The target was a resolvase/invertase-type recombinase catalytic domain-containing protein from Actinomycetes: MMSGMTEGDQVAVLGVRVRLGAGATADDVRALKTWLERDEPLEELISGRNLRIEERTRADGPRGRLGPDLELVLQLLGDVATVVALTEYTTRAVKTWKNNRRRLQGDEPDTEIRQLGPDGE

The starting design was a 65-residue minibinder: SEKLIRVFDIATKETGNLDFVFIDALDAYRKLFPEDKGLSTEQISEILLDAYDELVEIKKKEENN

A model of the two together, with the target as the first chain:
Amino acid sequence: MMSGMTEGDQVAVLGVRVRLGAGATADDVRALKTWLERDEPLEELISGRNLRIEERTRADGPRGRLGPDLELVLQLLGDVATVVALTEYTTRAVKTWKNNRRRLQGDEPDTEIRQLGPDGE
Amino acid sequence: SEKLIRVFDIATKETGNLDFVFIDALDAYRKLFPEDKGLSTEQISEILLDAYDELVEIKKKEENN
């Protein structure tokens, strides 16, 4: 009965992945993480123990990779938010961060945002 | 705008790169302007960016004197 009754999703991480592209540094990953933790929809999910944001080493290996070795993984910890909603929150927050970066420093790192887990969420 | 200049004055006392100064300014804004708690992070960011542009202009005038 365990497979049919699992609440916590025994599958791979359900959430969103954010990567920075060429020209970005590990400090940029850390800055973006802190920024996302301050964004109101994301901050509320984190405060409620419904979201965790972690830096993780990228799994795609060193060959052909552009940008820093670290990525951000926004992991849903329950069913309060959907991965689609999280993707929208994350995309909007990253857009604001990139706009701030451009206006303050004249430089805007490329970003890649991808849903993790089942398609169609 | 005097409160907004104080927000950046508080934030610039934190060492670090400019991204973290701005994050500290966001935190300071929310503490100093609780009446604006309904504003989104994007809205507060635009307010802070406009204030930053103003601060840069003030400093330019001080350097020319």

The site was mostly helical. One stretch of the target presented Ala31, Thr34, Trp35 and Arg38, and another ran from Thr96 to Gln105. The binder faced them with its second and third helices. Nothing was tested at the bench; all structures and binding effects were computed.

Each variant was built on the parent sequence, the best binder up to that point. The first combined F20V, T41D and E42N. Binder Phe20 had rested against target Arg30, Ala31 and Thr34, binder Thr41 against target Trp35, and binder Glu42 against target Thr96. The target was predicted to be bound less well than by the parent sequence. No reliable pose emerged, but a shrunken hydrophobic side chain or a charge beside tryptophan could have contributed.

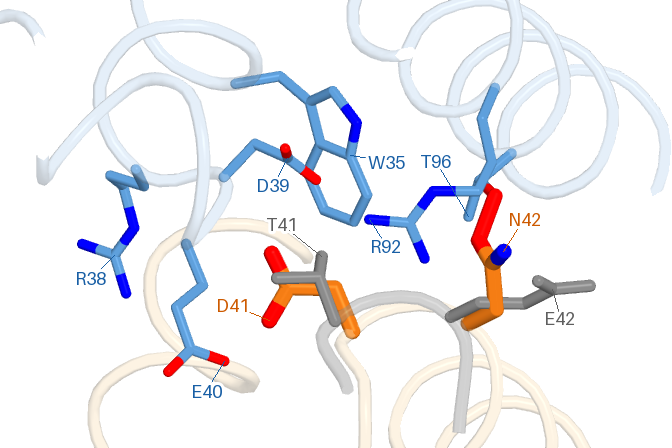
T41D and E42N near target Trp35 and Thr96, with old side chains gray, new ones orange and target residues blue. Throughout, dashed lines are the polar contacts of just the one model drawn; a bond that most other predictions lack is treated as absent in the text.

L39R replaced a binder loop leucine that grazed target Glu40. It was modelled as roughly binding-neutral and was not kept. The pose was uncertain, leaving no evidence of a new charge pair.

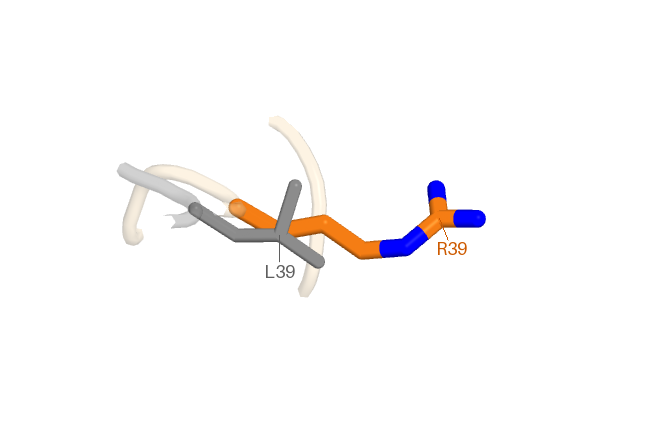
L39R, with no target residue close enough to draw.

F20V returned alongside E46P, which removed a glutamate that hydrogen-bonded to target Asn99 and formed a salt bridge with target Arg103. The computed effect on binding was negative. The geometry was unresolved; lost contacts or proline's tendency to break helices might have been responsible.

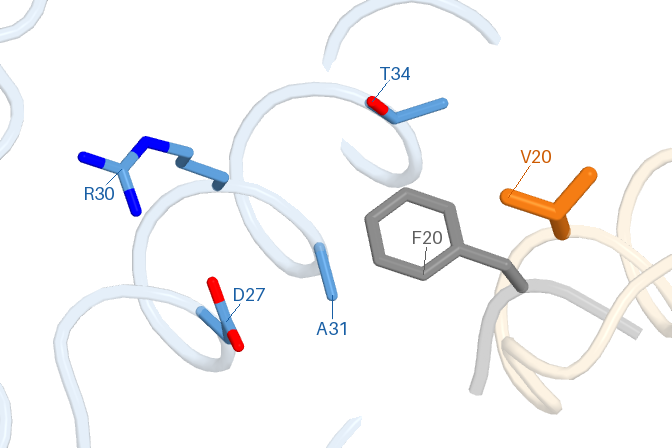
F20V beside target Arg30, Ala31 and Thr34.

K31Y and E35G, at positions without steady target contacts, came with T41I, next to target Trp35. The model reported essentially unaltered binding and no dependable pose, so the parent sequence stayed.

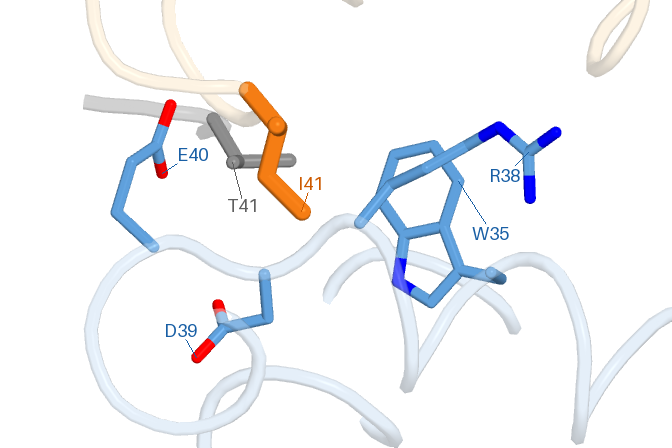
T41I near target Trp35 and Asp39.

E42D shortened the side chain lying on target Thr96, while D53N neutralized a salt-bridge partner of target Arg103. After these substitutions, weaker binding was predicted. The variant could not be placed reliably, though the lost charge pair was a plausible cause.

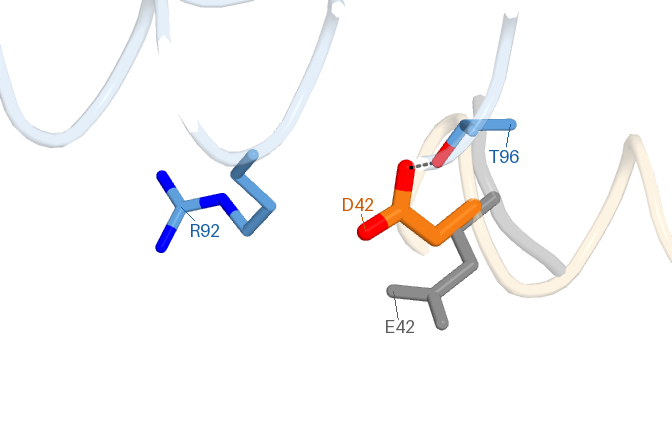
E42D near target Arg92 and Thr96.

K3P changed a lysine in the binder's first helix that had no lasting target contact. It was predicted to be about neutral and was set aside. Proline made no steady contact either, and was perhaps tolerated so near the chain's start.

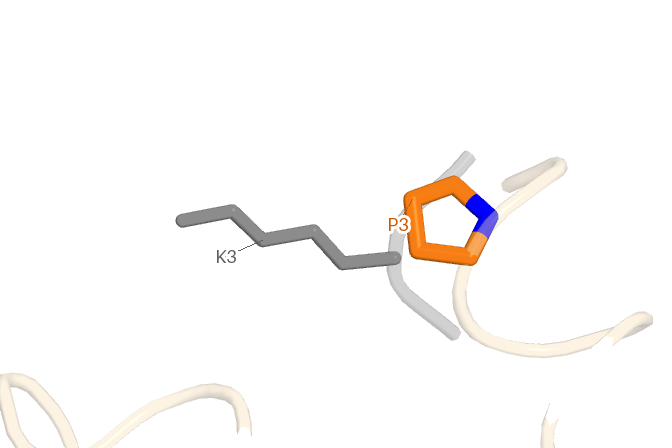
K3P, with no target residue in drawing range.

A11L and R30K altered the binder's first and second helices, where neither old residue steadily touched the target. The predicted effect was positive, and this variant became the parent sequence. Binder Leu11 stayed off the interface, and binder Lys30 only brushed target Arg38 and Glu43, so the contacts did not explain the gain.

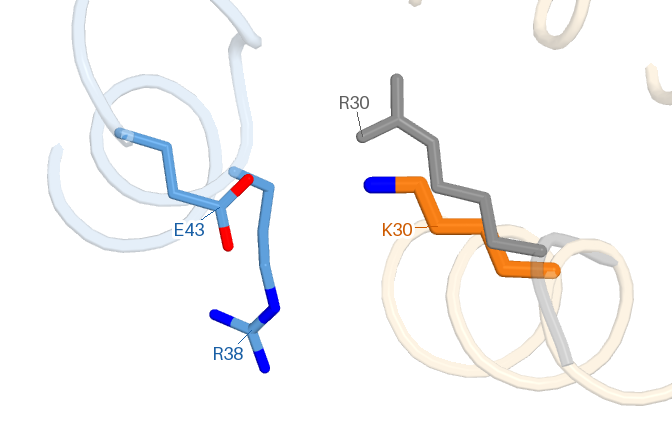
R30K near target Arg38 and Glu43.

Next came F22R with D27H. Binder Phe22 had nestled against target Trp35, Asn100 and Leu104, and binder Asp27 had formed a salt bridge with target Arg38. The model indicated severely impaired binding, with no trustworthy pose. Putting a charge into a largely hydrophobic patch and removing a charge pair were both likely liabilities.

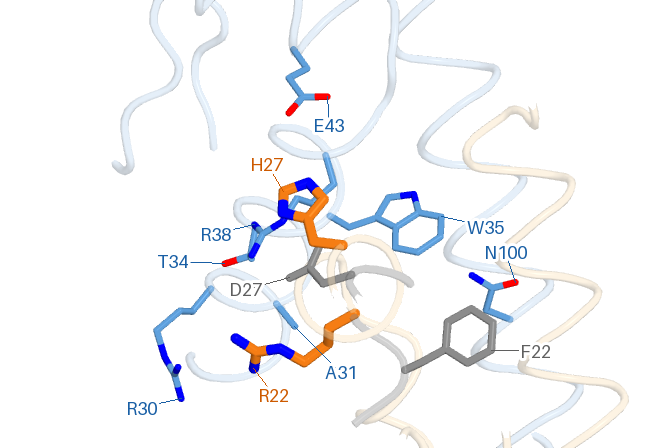
F22R and D27H laid onto the earlier design's pose, near target Trp35, Arg38 and Asn100.

S45Y enlarged a serine that lightly touched target Trp35, Thr96 and Asn100. Following this substitution, the target was expected to be bound far less well. No clear pose was available, but the space probably could not hold an aromatic ring.

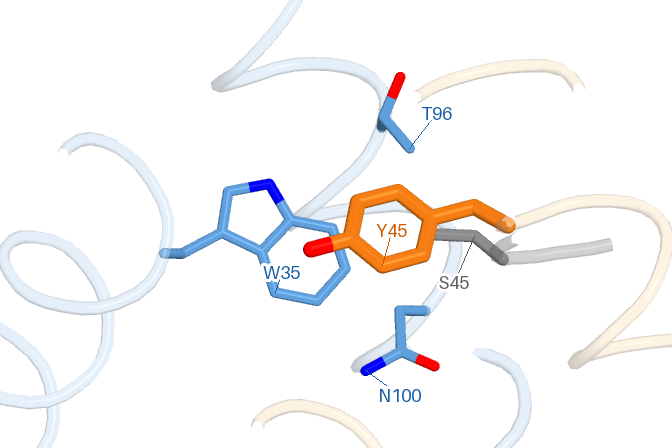
S45Y among target Trp35, Thr96 and Asn100.

T41Y, E46Q and D50H changed the threonine on target Trp35, the glutamate reaching target Asn99 and Arg103, and an aspartate paired with that same arginine. Together they strongly disfavored binding in the model, and the pose was uncertain. Stripping negative charge from around the arginine was one suspect, and tyrosine's bulk another.

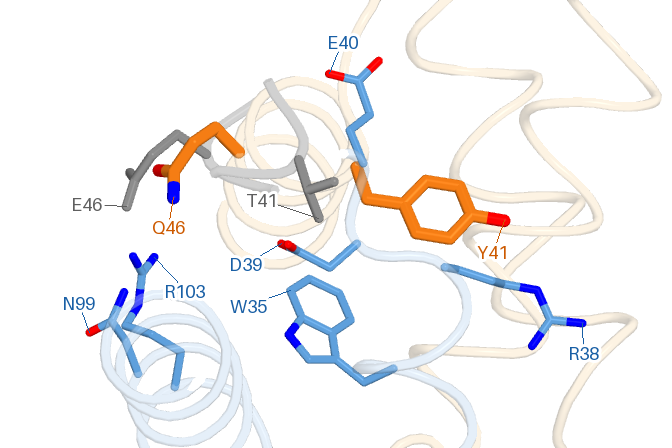
T41Y and E46Q near target Trp35, Asn99 and Arg103.

Another variant carried D19K, F22N and D27N. Binder Asp19 had touched target Ala31, paired with target Arg101 and hydrogen-bonded to target Gln105, despite lying near the target's like-charged Asp28. Binder Phe22 and Asp27 had supplied the packing and salt bridge already described. The computed effect was strongly negative. Without a credible pose, I can only suggest lost packing, lost charge pairs or repulsion from target Arg101.

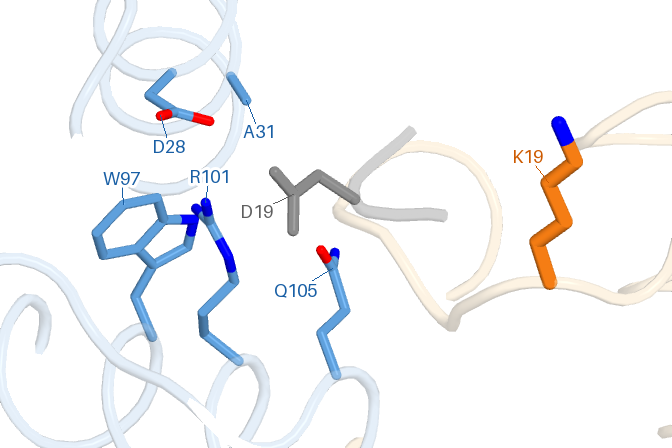
D19K laid onto the earlier design's pose, near target Asp28, Arg101 and Gln105.

F22M and T41L replaced residues that both leaned on target Trp35, and L55Y changed one with no steady contact. The model reported improved binding, and all three entered the parent sequence. Binder Met22 kept only the packing on target Leu104, binder Leu41 lay against target Trp35 and Asp39, and binder Tyr55 remained off the interface. Binder Ile23 also traded target Trp35 for Ala31. Leucine may have covered the tryptophan better than the smaller, polar threonine, but no substitution here was tested alone.

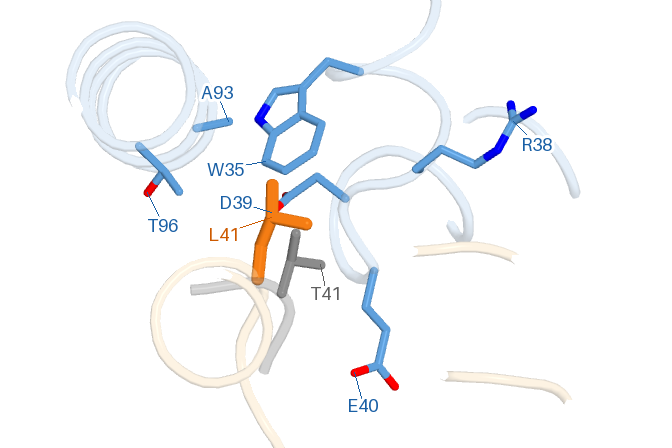
T41L near target Trp35 and Asp39.

D19Y removed the aspartate linked to target Arg101 and Gln105, while L41V shortened the leucine on target Trp35 and Asp39. The target was then predicted to be bound far more weakly. The arrangement was unclear; lost polar bonds and reduced hydrophobic reach could each have mattered.

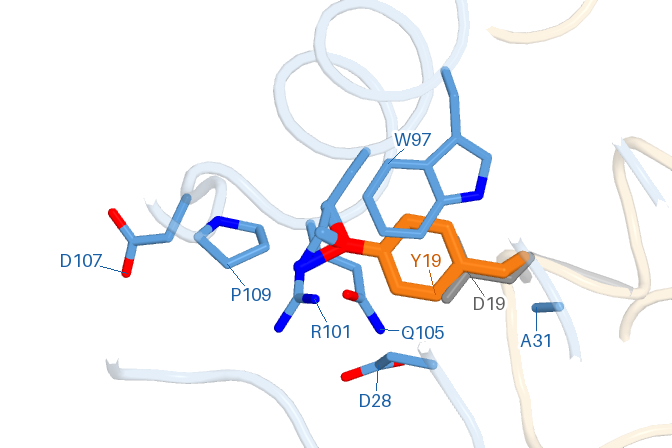
D19Y near target Asp28, Arg101 and Gln105.

L26E and E42F replaced a leucine resting on target Trp35 and Arg38 and a glutamate that now only skimmed target Thr96. The pair heavily disfavored predicted binding and gave no settled pose. A carboxylate against tryptophan may have been costly, though the added phenylalanine could not be cleared of blame.

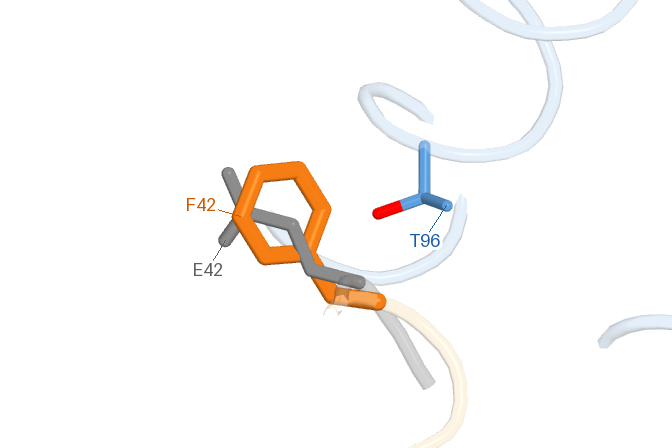
E42F beside target Thr96.

K30R restored the binder's original arginine, where lysine had been brushing target Arg38 and Glu43. The modelled effect was positive, and the substitution was carried forward. The arginine hydrogen-bonded to the backbone of target Arg38, probably helped by its longer reach. This hinted that A11L had driven the earlier gain, although the surrounding sequence had since changed.

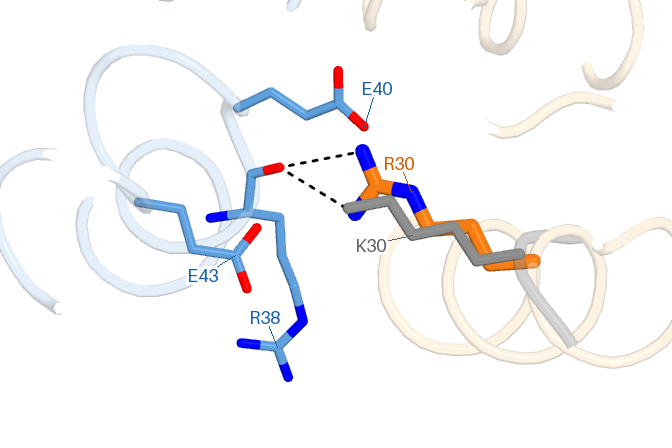
K30R near target Arg38, Glu40 and Glu43.

D19L, L26F and D53A replaced the aspartates paired with target Arg101 and Arg103 and the leucine against target Arg38. The model returned greatly impaired binding. Binder Leu19 packed against target Ala31, Trp97, Asn100 and Arg101, binder Phe26 still met target Arg38, and binder Ala53 had no steady partner. Binder Arg30 exchanged its backbone hydrogen bond for a salt bridge with target Glu43, and binder Ser45 settled against target Trp35. The added contacts apparently could not compensate for the lost polar ones.

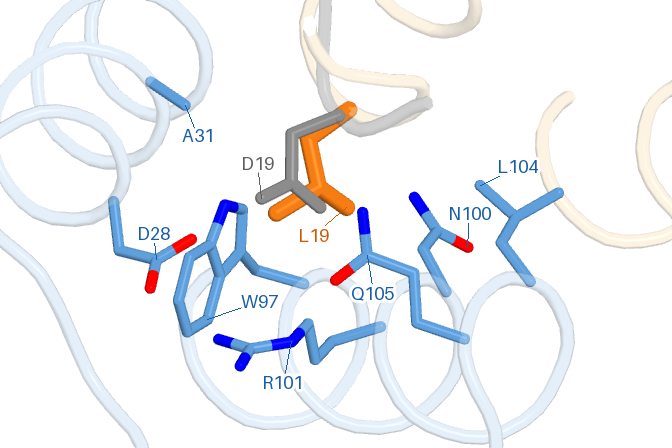
D19L among target Ala31, Trp97, Asn100 and Arg101.

E42K reversed the charge of a residue in marginal contact with target Thr96. Binding was expected to be weaker than with the parent sequence. Lysine kept that faint contact, and binder Asp19 gained packing on target Trp97, neither of which explained the decline.

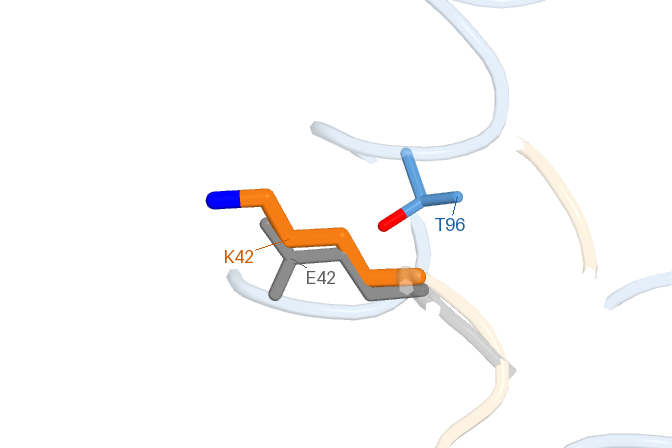
E42K beside target Thr96.

The best design overall carried A11L, F22M, T41L and L55Y: SEKLIRVFDILTKETGNLDFVMIDALDAYRKLFPEDKGLSLEQISEILLDAYDEYVEIKKKEENN

It was predicted to bind far better than the starting design, and its interface was modelled with confidence.

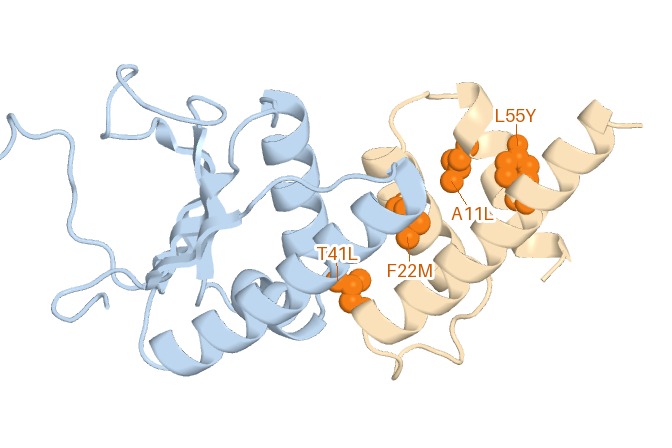
The final complex, with the target pale blue, the binder pale orange and side chains that differ from the start as orange spheres.

So what did this target want? The predictions favored a hydrophobic center, with binder Leu18, Met22, Leu49 and Tyr52 around target Leu104, binder Phe20 and Ile23 over target Ala31, binder Leu26 against target Arg38, and binder Leu41 on target Trp35. Around that center they favored acids facing the target's arginines: binder Asp19 for Arg101, binder Asp27 for Arg38, and binder Glu46, Asp50 and Asp53 for Arg103.

Much of that picture came from contacts and grouped substitutions. Single substitutions gave firmer guidance, favoring arginine over lysine at binder position 30 in the later background, small serine over tyrosine at 45, and glutamate over lysine at 42. Overall, the predictions argued against crowding position 45, putting charges into the hydrophobic center, or giving up the acids that met the target's arginines.